The target is the nucleotide exchange factor GrpE from Desulfobulbales.

Target sequence: MASSTYKDIIDDKVAAWQKGLKKLEEQAAKASSDKKAQRRAKLDQLRSKIDNAVIQLHSLDEQEKVDNTMETKDKILQIFNSIDEDFPRYEEQTPYML

Starting binder, a nanobody numbered sequentially along its chain: QVQLAESGGGLVQAGGSLRLSCAASGRSISFFIMGWFRQAPGKERDFVAGISRSGDDTYYADSVKGRFTITRDNYKNTLYLQMDSLKPEDTAVYYCKGILLKDDGGRIYDVWGQGTLVTVSS

Co-folded model of the target and the binder:
């Protein structure tokens, strides 16, 4: 992994989540009308979870900008994993190293 | 393309209350995750509170939890911070922040207001 700033790593991860969400929205548009409502509710929930994750990540970035600690890195990875598990995929998807 | 303007700051005695407003122009804040930050003299800018695009999820710094309330009114295109039980250590310039997550998986875009001063006298 090329040398990346704390903010760059967060931005890349959030961008990946937004791309995954867009793919799920496209899949939901193809569903039957009953399944569309259910899928839209799940997408709204996922979008809200992503927003909450972004708030938490920006809080960490603003408060610990100068020094990264092992505790901070662990919190970031925990937040990343909490969202990643909601996307359909391979079980070994943790592409970023801190 | 979006501008944020804070207002409502001023001088207040400890134990008092203030309500800050952050008016947005250029775009609807309904697309933005919104937050408040503050910078006390000689200190780094600190997180205060954040609110999701829907308004359903809020997050607060421990130092303000239970005293401050963040809300948004997408119709008025305005973010608010209700500050109760104010303490001298809350004295700071308060900044509004908007975070735009692009639908096409693009980079995060953020924007800051110019700040409003809150002074809490003992």
């Amino acid at each position: 992994m090329a040398s990346s700033t704390y903010k760059d790593i967060i931005d890349d991860k959030v961008a990946a989540w937004q791309k995954g969400l867009k793919k799920l929205e496209e899949q939901a548009a193809k569903a039957s009308s009953d399944k569309k409502a259910q899928r839209r509710a799940k997408l709204d929930q996922l979008r809200s979870k992503i927003d909450n994750a972004v708030i938490q990540l920006h809080s960490l970035d603003e408060q610990e900008k100068v020094d990264n600690t092992m505790e901070t890195k662990d919190k970031i990875l925990q937040i990343f994993n909490s969202i990643d598990e909601d996307f359909p995929r391979y079980e070994e998807q943790t592409p970023y190293m801190l | 393309q979006v501008q944020l303007a804070e207002s409502g700051g001023g001088l207040v005695q400890a134990g008092g209350s203030l309500r800050l407003s952050c008016a947005a122009s250029g775009r609807s804040i309904s697309f933005f995750i919104m937050g408040w930050f503050r910078q006390a003299p000689g200190k780094e800018r600190d997180f205060v509170a954040g609110i999701s695009r829907s308004g359903d999820d809020t997050y607060y710094a421990d130092s303000v939890k239970g005293r401050f309330t963040i809300t948004r009114d997408n119709y008025k295109n305005t973010l608010y911070l209700q500050m109760d039980s104010l303490k001298p250590e809350d004295t700071a310039v308060y900044y509004c922040k908007g975070i735009l997550l692009k639908d096409d998986g693009g980079r995060i875009y953020d924007v800051w207001g110019q700040g409003t001063l809150v002074t809490v006298s003992s």

Nothing here is measured: all structures and binding effects are computational predictions.

## Step 1: Lys97Gly and Asp103Tyr

Do the CDR3 edits Lys97Gly and Asp103Tyr compromise predicted binding?

Result: Yes, predicted binding is compromised, so the starting design remains the parent, the best so far. Binder Lys97 hydrogen-bonds to target His58 and forms a salt bridge with Glu62, which glycine cannot do. Binder Asp103 only grazes target Gln18 and Lys22. The variant cannot be placed reliably, so its contacts are unknown.

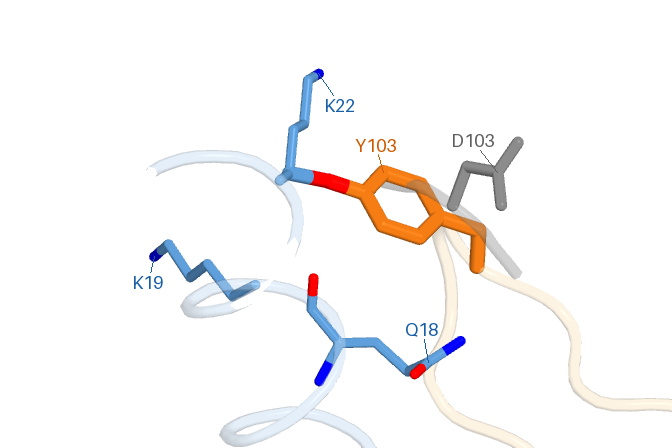
Asp103Tyr near target Gln18, Lys19 and Lys22, with the old side chain gray, the new one orange and target residues blue. Dashes in these pictures mark polar contacts in a single prediction; some don't hold up in repeat predictions, and the text doesn't count them.

## Step 2: Arg53Glu and Arg107Ser

Could you tell me whether Arg53Glu with Arg107Ser improves predicted affinity?

Result: No, predicted affinity drops sharply. In the parent, CDR2's Arg53 forms a salt bridge with target Asp51, despite nearby target Arg47, and CDR3's Arg107 pairs with target Asp8 and Asp11. The variant's pose is uncertain, but removing both positive charges plausibly suits these acidic patches poorly.

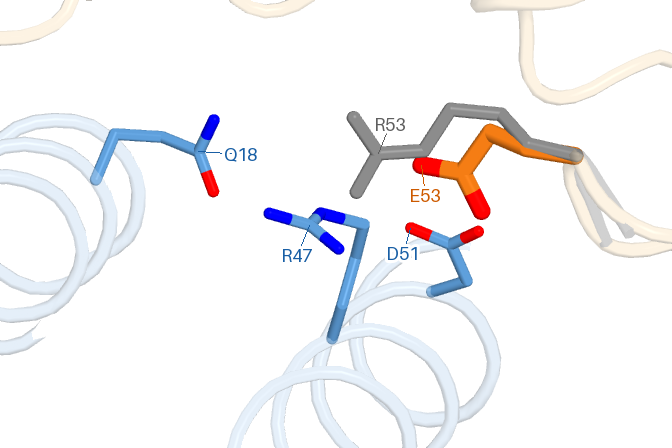
Arg53Glu, laid onto the parent's pose, near target Arg47 and Asp51.

## Step 3: Ile33Phe and Ser52Thr

With Ile33Phe and Ser52Thr, would the modelled binder lose grip?

Result: Yes, its predicted grip loosens greatly. CDR1's Ile33 nestles against target Asp51, Val54 and Ile55, while CDR2's Ser52 also touches Asp51. Both replacements are larger and may crowd this spot, though no dependable pose emerges to show it.

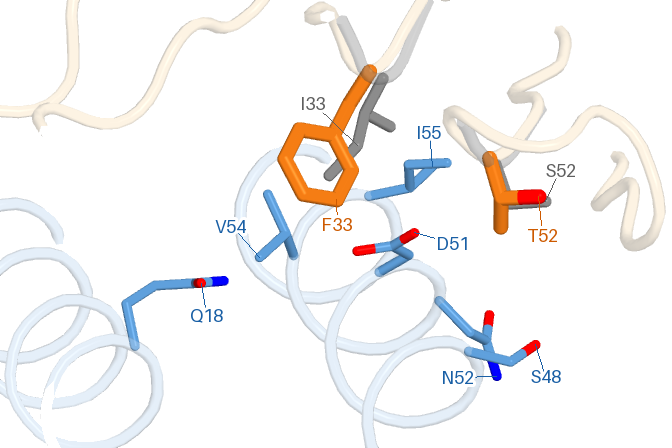
Ile33Phe and Ser52Thr near target Asp51, Val54 and Ile55.

## Step 4: Arg53Tyr and Gly105Leu

Should we worry that Arg53Tyr with Gly105Leu wrecks predicted binding?

Result: Yes, binding is predicted to worsen severely. Tyrosine cannot keep the binder's salt bridge to target Asp51, and leucine adds bulk where CDR3 skims target Ala15, Gln18 and Lys19. With the pose unresolved, either could be responsible.

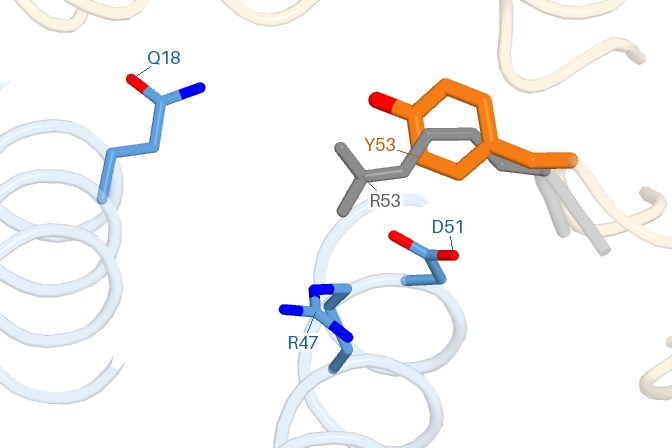
Arg53Tyr near target Gln18, Arg47 and Asp51.

## Step 5: Ile33His and Gly105Asn

Is it correct that the Ile33His, Gly105Asn variant outperforms the parent in predicted binding?

Result: Incorrect; it is predicted to underperform badly, and its placement is unreliable. Histidine puts a polar ring where isoleucine meets the hydrophobic target residues Val54 and Ile55. The binder's loop may also need glycine's smallness or flexibility at 105.

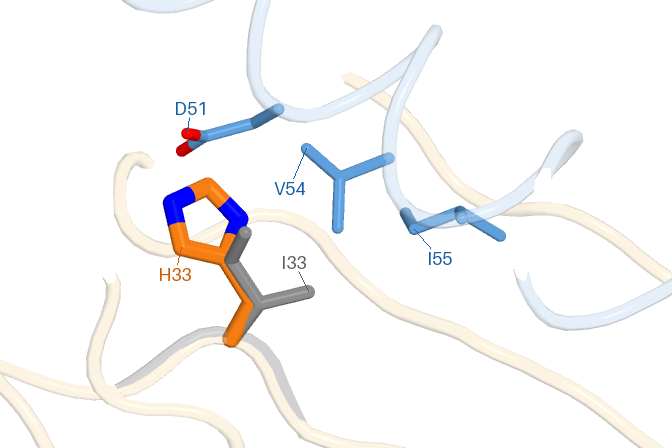
Ile33His, laid onto the parent's pose, near target Asp51, Val54 and Ile55.

## Step 6: Ile99Leu and Lys102Phe

Tell me, do Ile99Leu and Lys102Phe in CDR3 compromise predicted binding?

Result: They don't; they strengthen predicted binding, and this variant becomes the parent. Binder Leu99 keeps target His58 but loses Val54, while Phe102, like the lysine, only brushes target Gln18. Binder Asp103 now rests against target Lys22, and Arg107 shifts a salt bridge from target Asp11 to Asp12. These contacts don't clearly explain the gain.

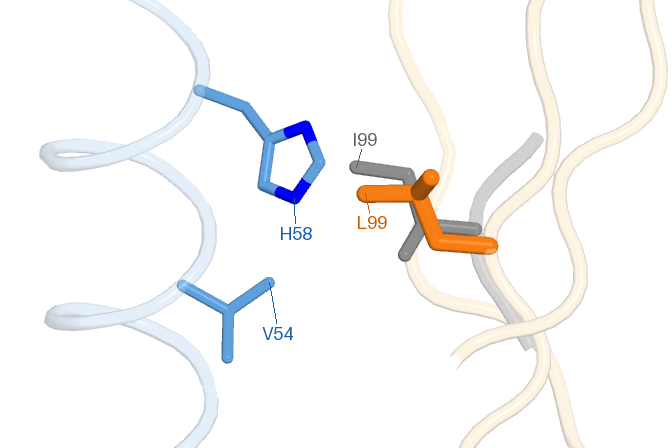
Ile99Leu near target Val54 and His58.

## Step 7: Lys97Tyr and Asp103Gln

Would you say that Lys97Tyr with Asp103Gln improves predicted affinity?

Result: No, predicted affinity falls steeply, with no trustworthy pose. Binder Asp103 loses its charge beside target Lys22. Binder Lys97 only grazes target His58 in this parent, so tyrosine's bulk may matter more than any lost bond.

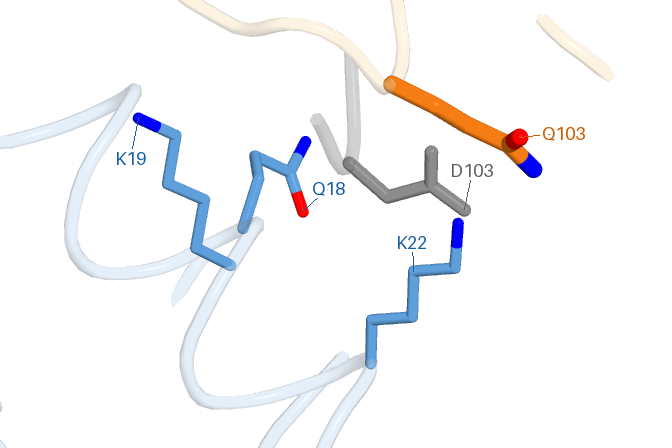
Asp103Gln near target Gln18, Lys19 and Lys22.

## Step 8: Ile33Glu and Arg107Asn

If Ile33Glu and Arg107Asn were made, would the predicted grip loosen?

Result: Yes, it is predicted to loosen drastically. The pose is doubtful, but glutamate would bring negative charge to target Asp51, Val54 and Ile55, and asparagine cannot keep the salt bridges to target Asp8 and Asp12.

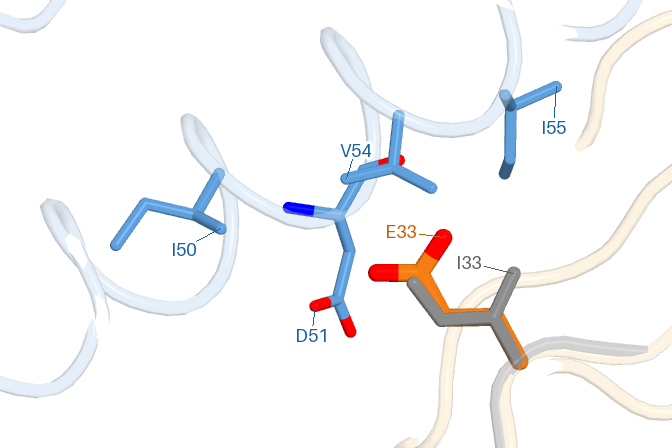
Ile33Glu, laid onto the parent's pose, near target Asp51, Val54 and Ile55.

## Step 9: Leu101Val and Asp103Thr

Might Leu101Val with Asp103Thr, both in CDR3, wreck predicted binding?

Result: Yes, binding is predicted to be much worse. Binder Leu101 spans target Val14, Gln18 and Val54, whereas the shorter valine reaches only Gln18. Binder Thr103 drops target Lys22, and Arg107 loses target Asp8 and Asp11, suggesting that the loop sits less snugly.

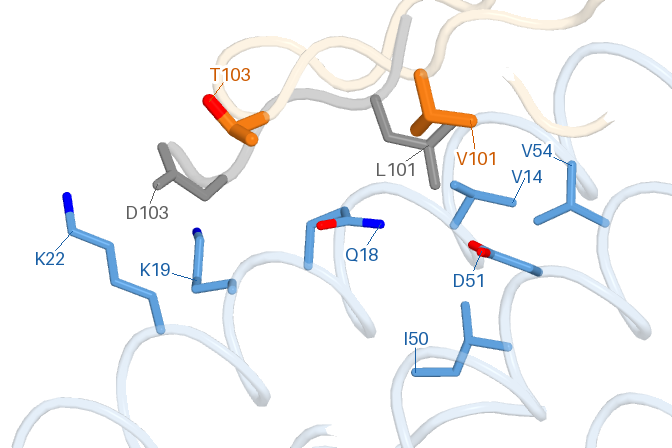
Leu101Val and Asp103Thr near target Val14, Gln18, Lys22 and Val54.

## Step 10: Asp103Ser and Ile108Pro

Is it fair to say that Asp103Ser with Ile108Pro beats the parent in predicted binding?

Result: Correct; it is predicted to outperform the parent, and replaces it. Binder Ser103 still touches target Lys22, so that contact needs no negative charge. Binder Pro108 keeps isoleucine's contact with target Val14 and adds Asp11. Its ring may also steady CDR3, though neither edit is tested alone.

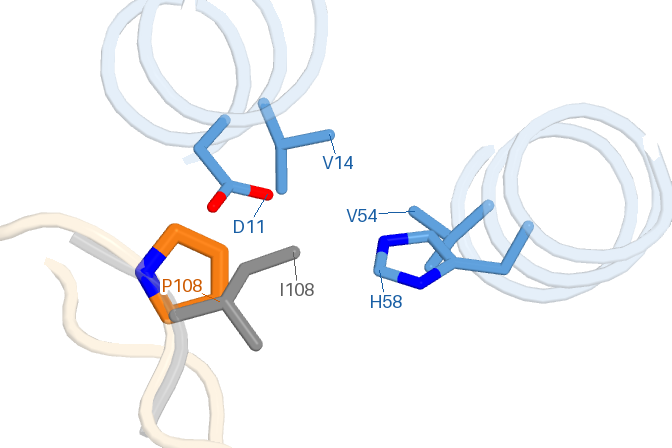
Ile108Pro near target Asp11 and Val14.

## Step 11: Tyr59Thr and Leu101Trp

Tell me if Tyr59Thr with Leu101Trp compromises predicted binding.

Result: Yes, predicted binding is heavily compromised. CDR2's Tyr59 covers target Ile55, Gln56 and Ser59; threonine trades these for a hydrogen bond to Asn52. Binder Trp101 adds target Ile50 and Val54 to leucine's Val14 and Gln18, yet binder Ser103 loses target Lys22. The larger ring may displace the loop.

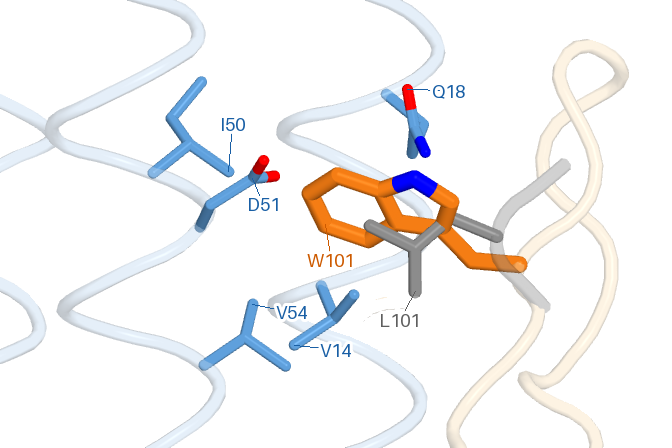
Leu101Trp near target Val14, Gln18, Ile50 and Val54.

## Step 12: Asp57Val and Leu99Ile

Can you tell me whether Asp57Val with Leu99Ile improves predicted affinity?

Result: Yes, predicted affinity improves, making this the new parent. In CDR2, Val57 leans on target Asn52, while binder Asp56 takes over Asp57's hydrogen bond to target Ser48. The restored Ile99 regains target Val54 alongside His58. Added packing with the hydrogen bond preserved is a plausible explanation.

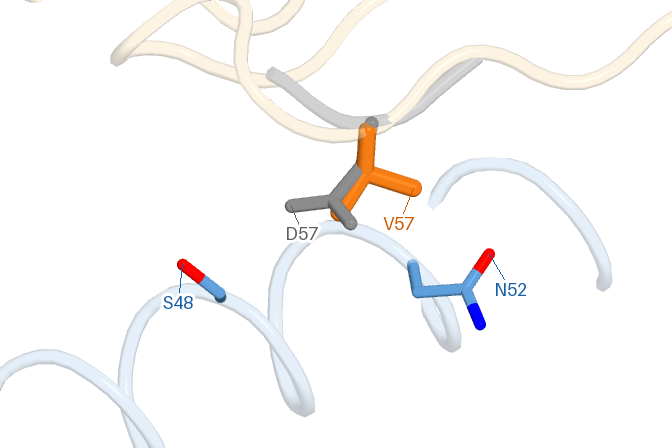
Asp57Val near target Ser48 and Asn52.

## Step 13: Ser28Ala and Phe32Tyr

Would a variant with Ser28Ala and Phe32Tyr lose grip in the model?

Result: No, its predicted grip stays about the same, and the parent is kept. Neither CDR1 position makes lasting contact with the target before or after, which probably explains the indifference.

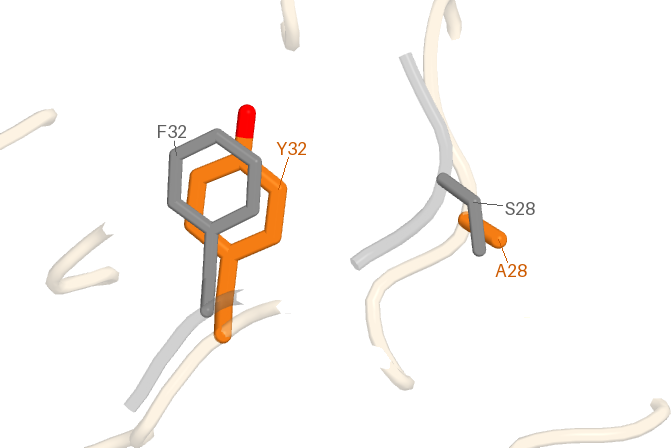
Ser28Ala and Phe32Tyr, with no target residue close enough to draw.

## Step 14: Gly50Tyr and Tyr59Pro

Is there reason to fear for predicted binding with Gly50Tyr and Tyr59Pro in CDR2?

Result: No, they seem to leave predicted binding alone, and the parent stays. Binder Tyr50 presses on target Ile55, which glycine only skims, and hydrogen-bonds to Glu62. Binder Phe102 gains a backbone hydrogen bond to target Gln18. However, binder Pro59 keeps target Ile55 but not Gln56, framework Phe47 loses target Ile55 and Ser59, and binder Lys97 loses its bond to target His58. Gains and losses may cancel.

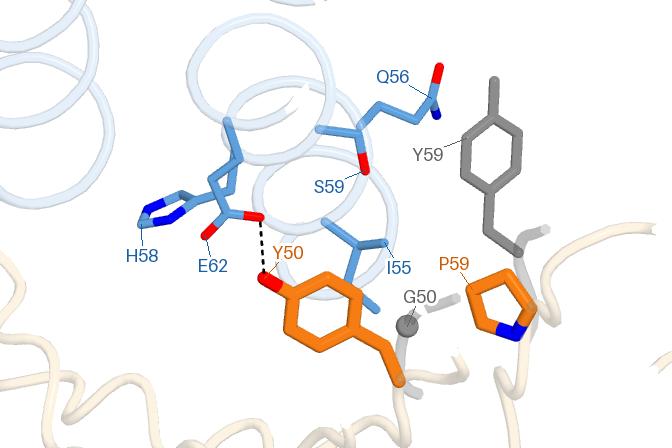
Gly50Tyr and Tyr59Pro near target Ile55, Gln56 and Glu62.

## Step 15: Ile29Leu and Phe102Leu

Is it true that Ile29Leu with Phe102Leu outperforms the parent in predicted binding?

Result: Incorrect; predicted performance is on par, so neither edit is kept. Binder position 29 stays clear of the target. Binder Leu102 grazes target Ala15 as well as Gln18, and Ser103 gains a hydrogen bond to that glutamine. An aromatic ring at 102 appears unnecessary.

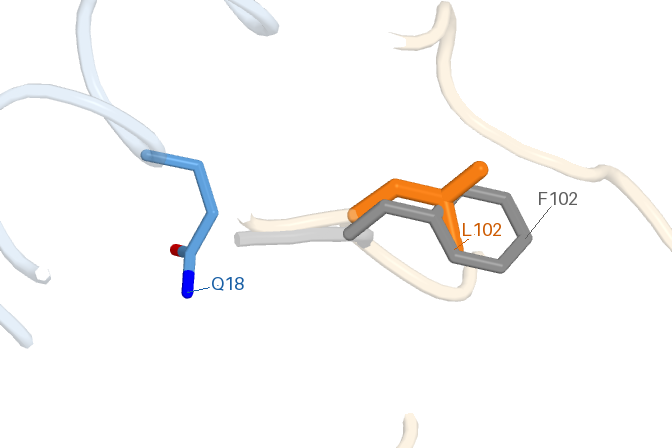
Phe102Leu near target Gln18.

## Step 16: Val57Asn and Pro108Thr

Do Val57Asn and Pro108Thr compromise predicted binding?

Result: Yes, predicted binding suffers greatly. Binder Asn57 gives up target Asn52 and merely brushes Ser48, while Thr108 trades packing against target Asp11 and Val14 for a hydrogen bond to Asp11. Binder Asp56 loses target Ser48, and Ser103 loses target Lys22. New contacts from binder Glu44 to target Val66 and binder Arg107 to target Asp11 apparently cannot compensate.

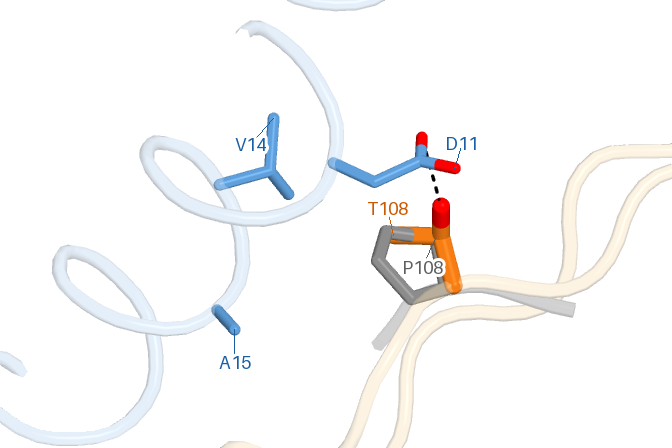
Pro108Thr near target Asp11, Val14 and Ala15.

## What the target wants

The best design comes from step 12. It carries Asp57Val, Lys102Phe, Asp103Ser and Ile108Pro, and is predicted to bind far better than the start, with a confidently modelled interface.

Final sequence: QVQLAESGGGLVQAGGSLRLSCAASGRSISFFIMGWFRQAPGKERDFVAGISRSGDVTYYADSVKGRFTITRDNYKNTLYLQMDSLKPEDTAVYYCKGILLFSDGGRPYDVWGQGTLVTVSS

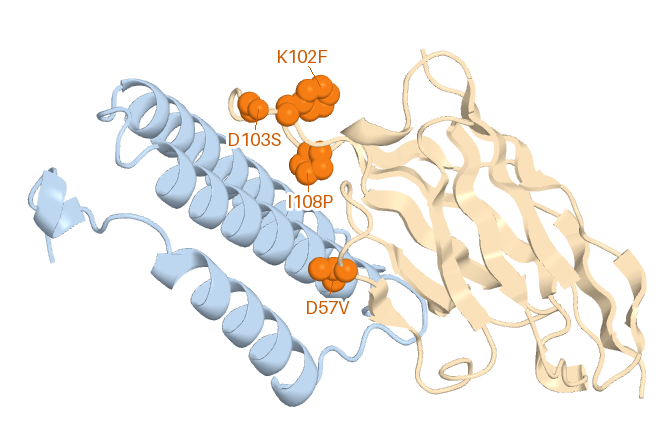
The final complex, target pale blue and binder pale orange, with side chains that differ from the start as orange spheres.

Because edits come in pairs, each position's preference is an inference. The predictions favor aliphatic binder side chains on the target's helices: Ile33 and Ile99 around target Val54, Leu101 and Pro108 at target Val14, and Val57 at target Asn52. Binder Phe47 and Tyr59 cover target Ile55, although a rearrangement with Tyr50 does about as well.

Around this packing, they favor binder Arg53 facing target Asp51, Arg107 facing target Asp8 and Asp12, and Lys97 at target His58. Binder Asp56 and Ser103 meet target Ser48 and Lys22, and binder Asp110 pairs with target Lys7. Binder positions 28, 29, 32 and 102 tolerate conservative edits.

The predictions argue against removing those positive charges, putting rings or charge at binder position 33, resizing Leu101, enlarging Gly105, or swapping Val57 and Pro108 for polar residues.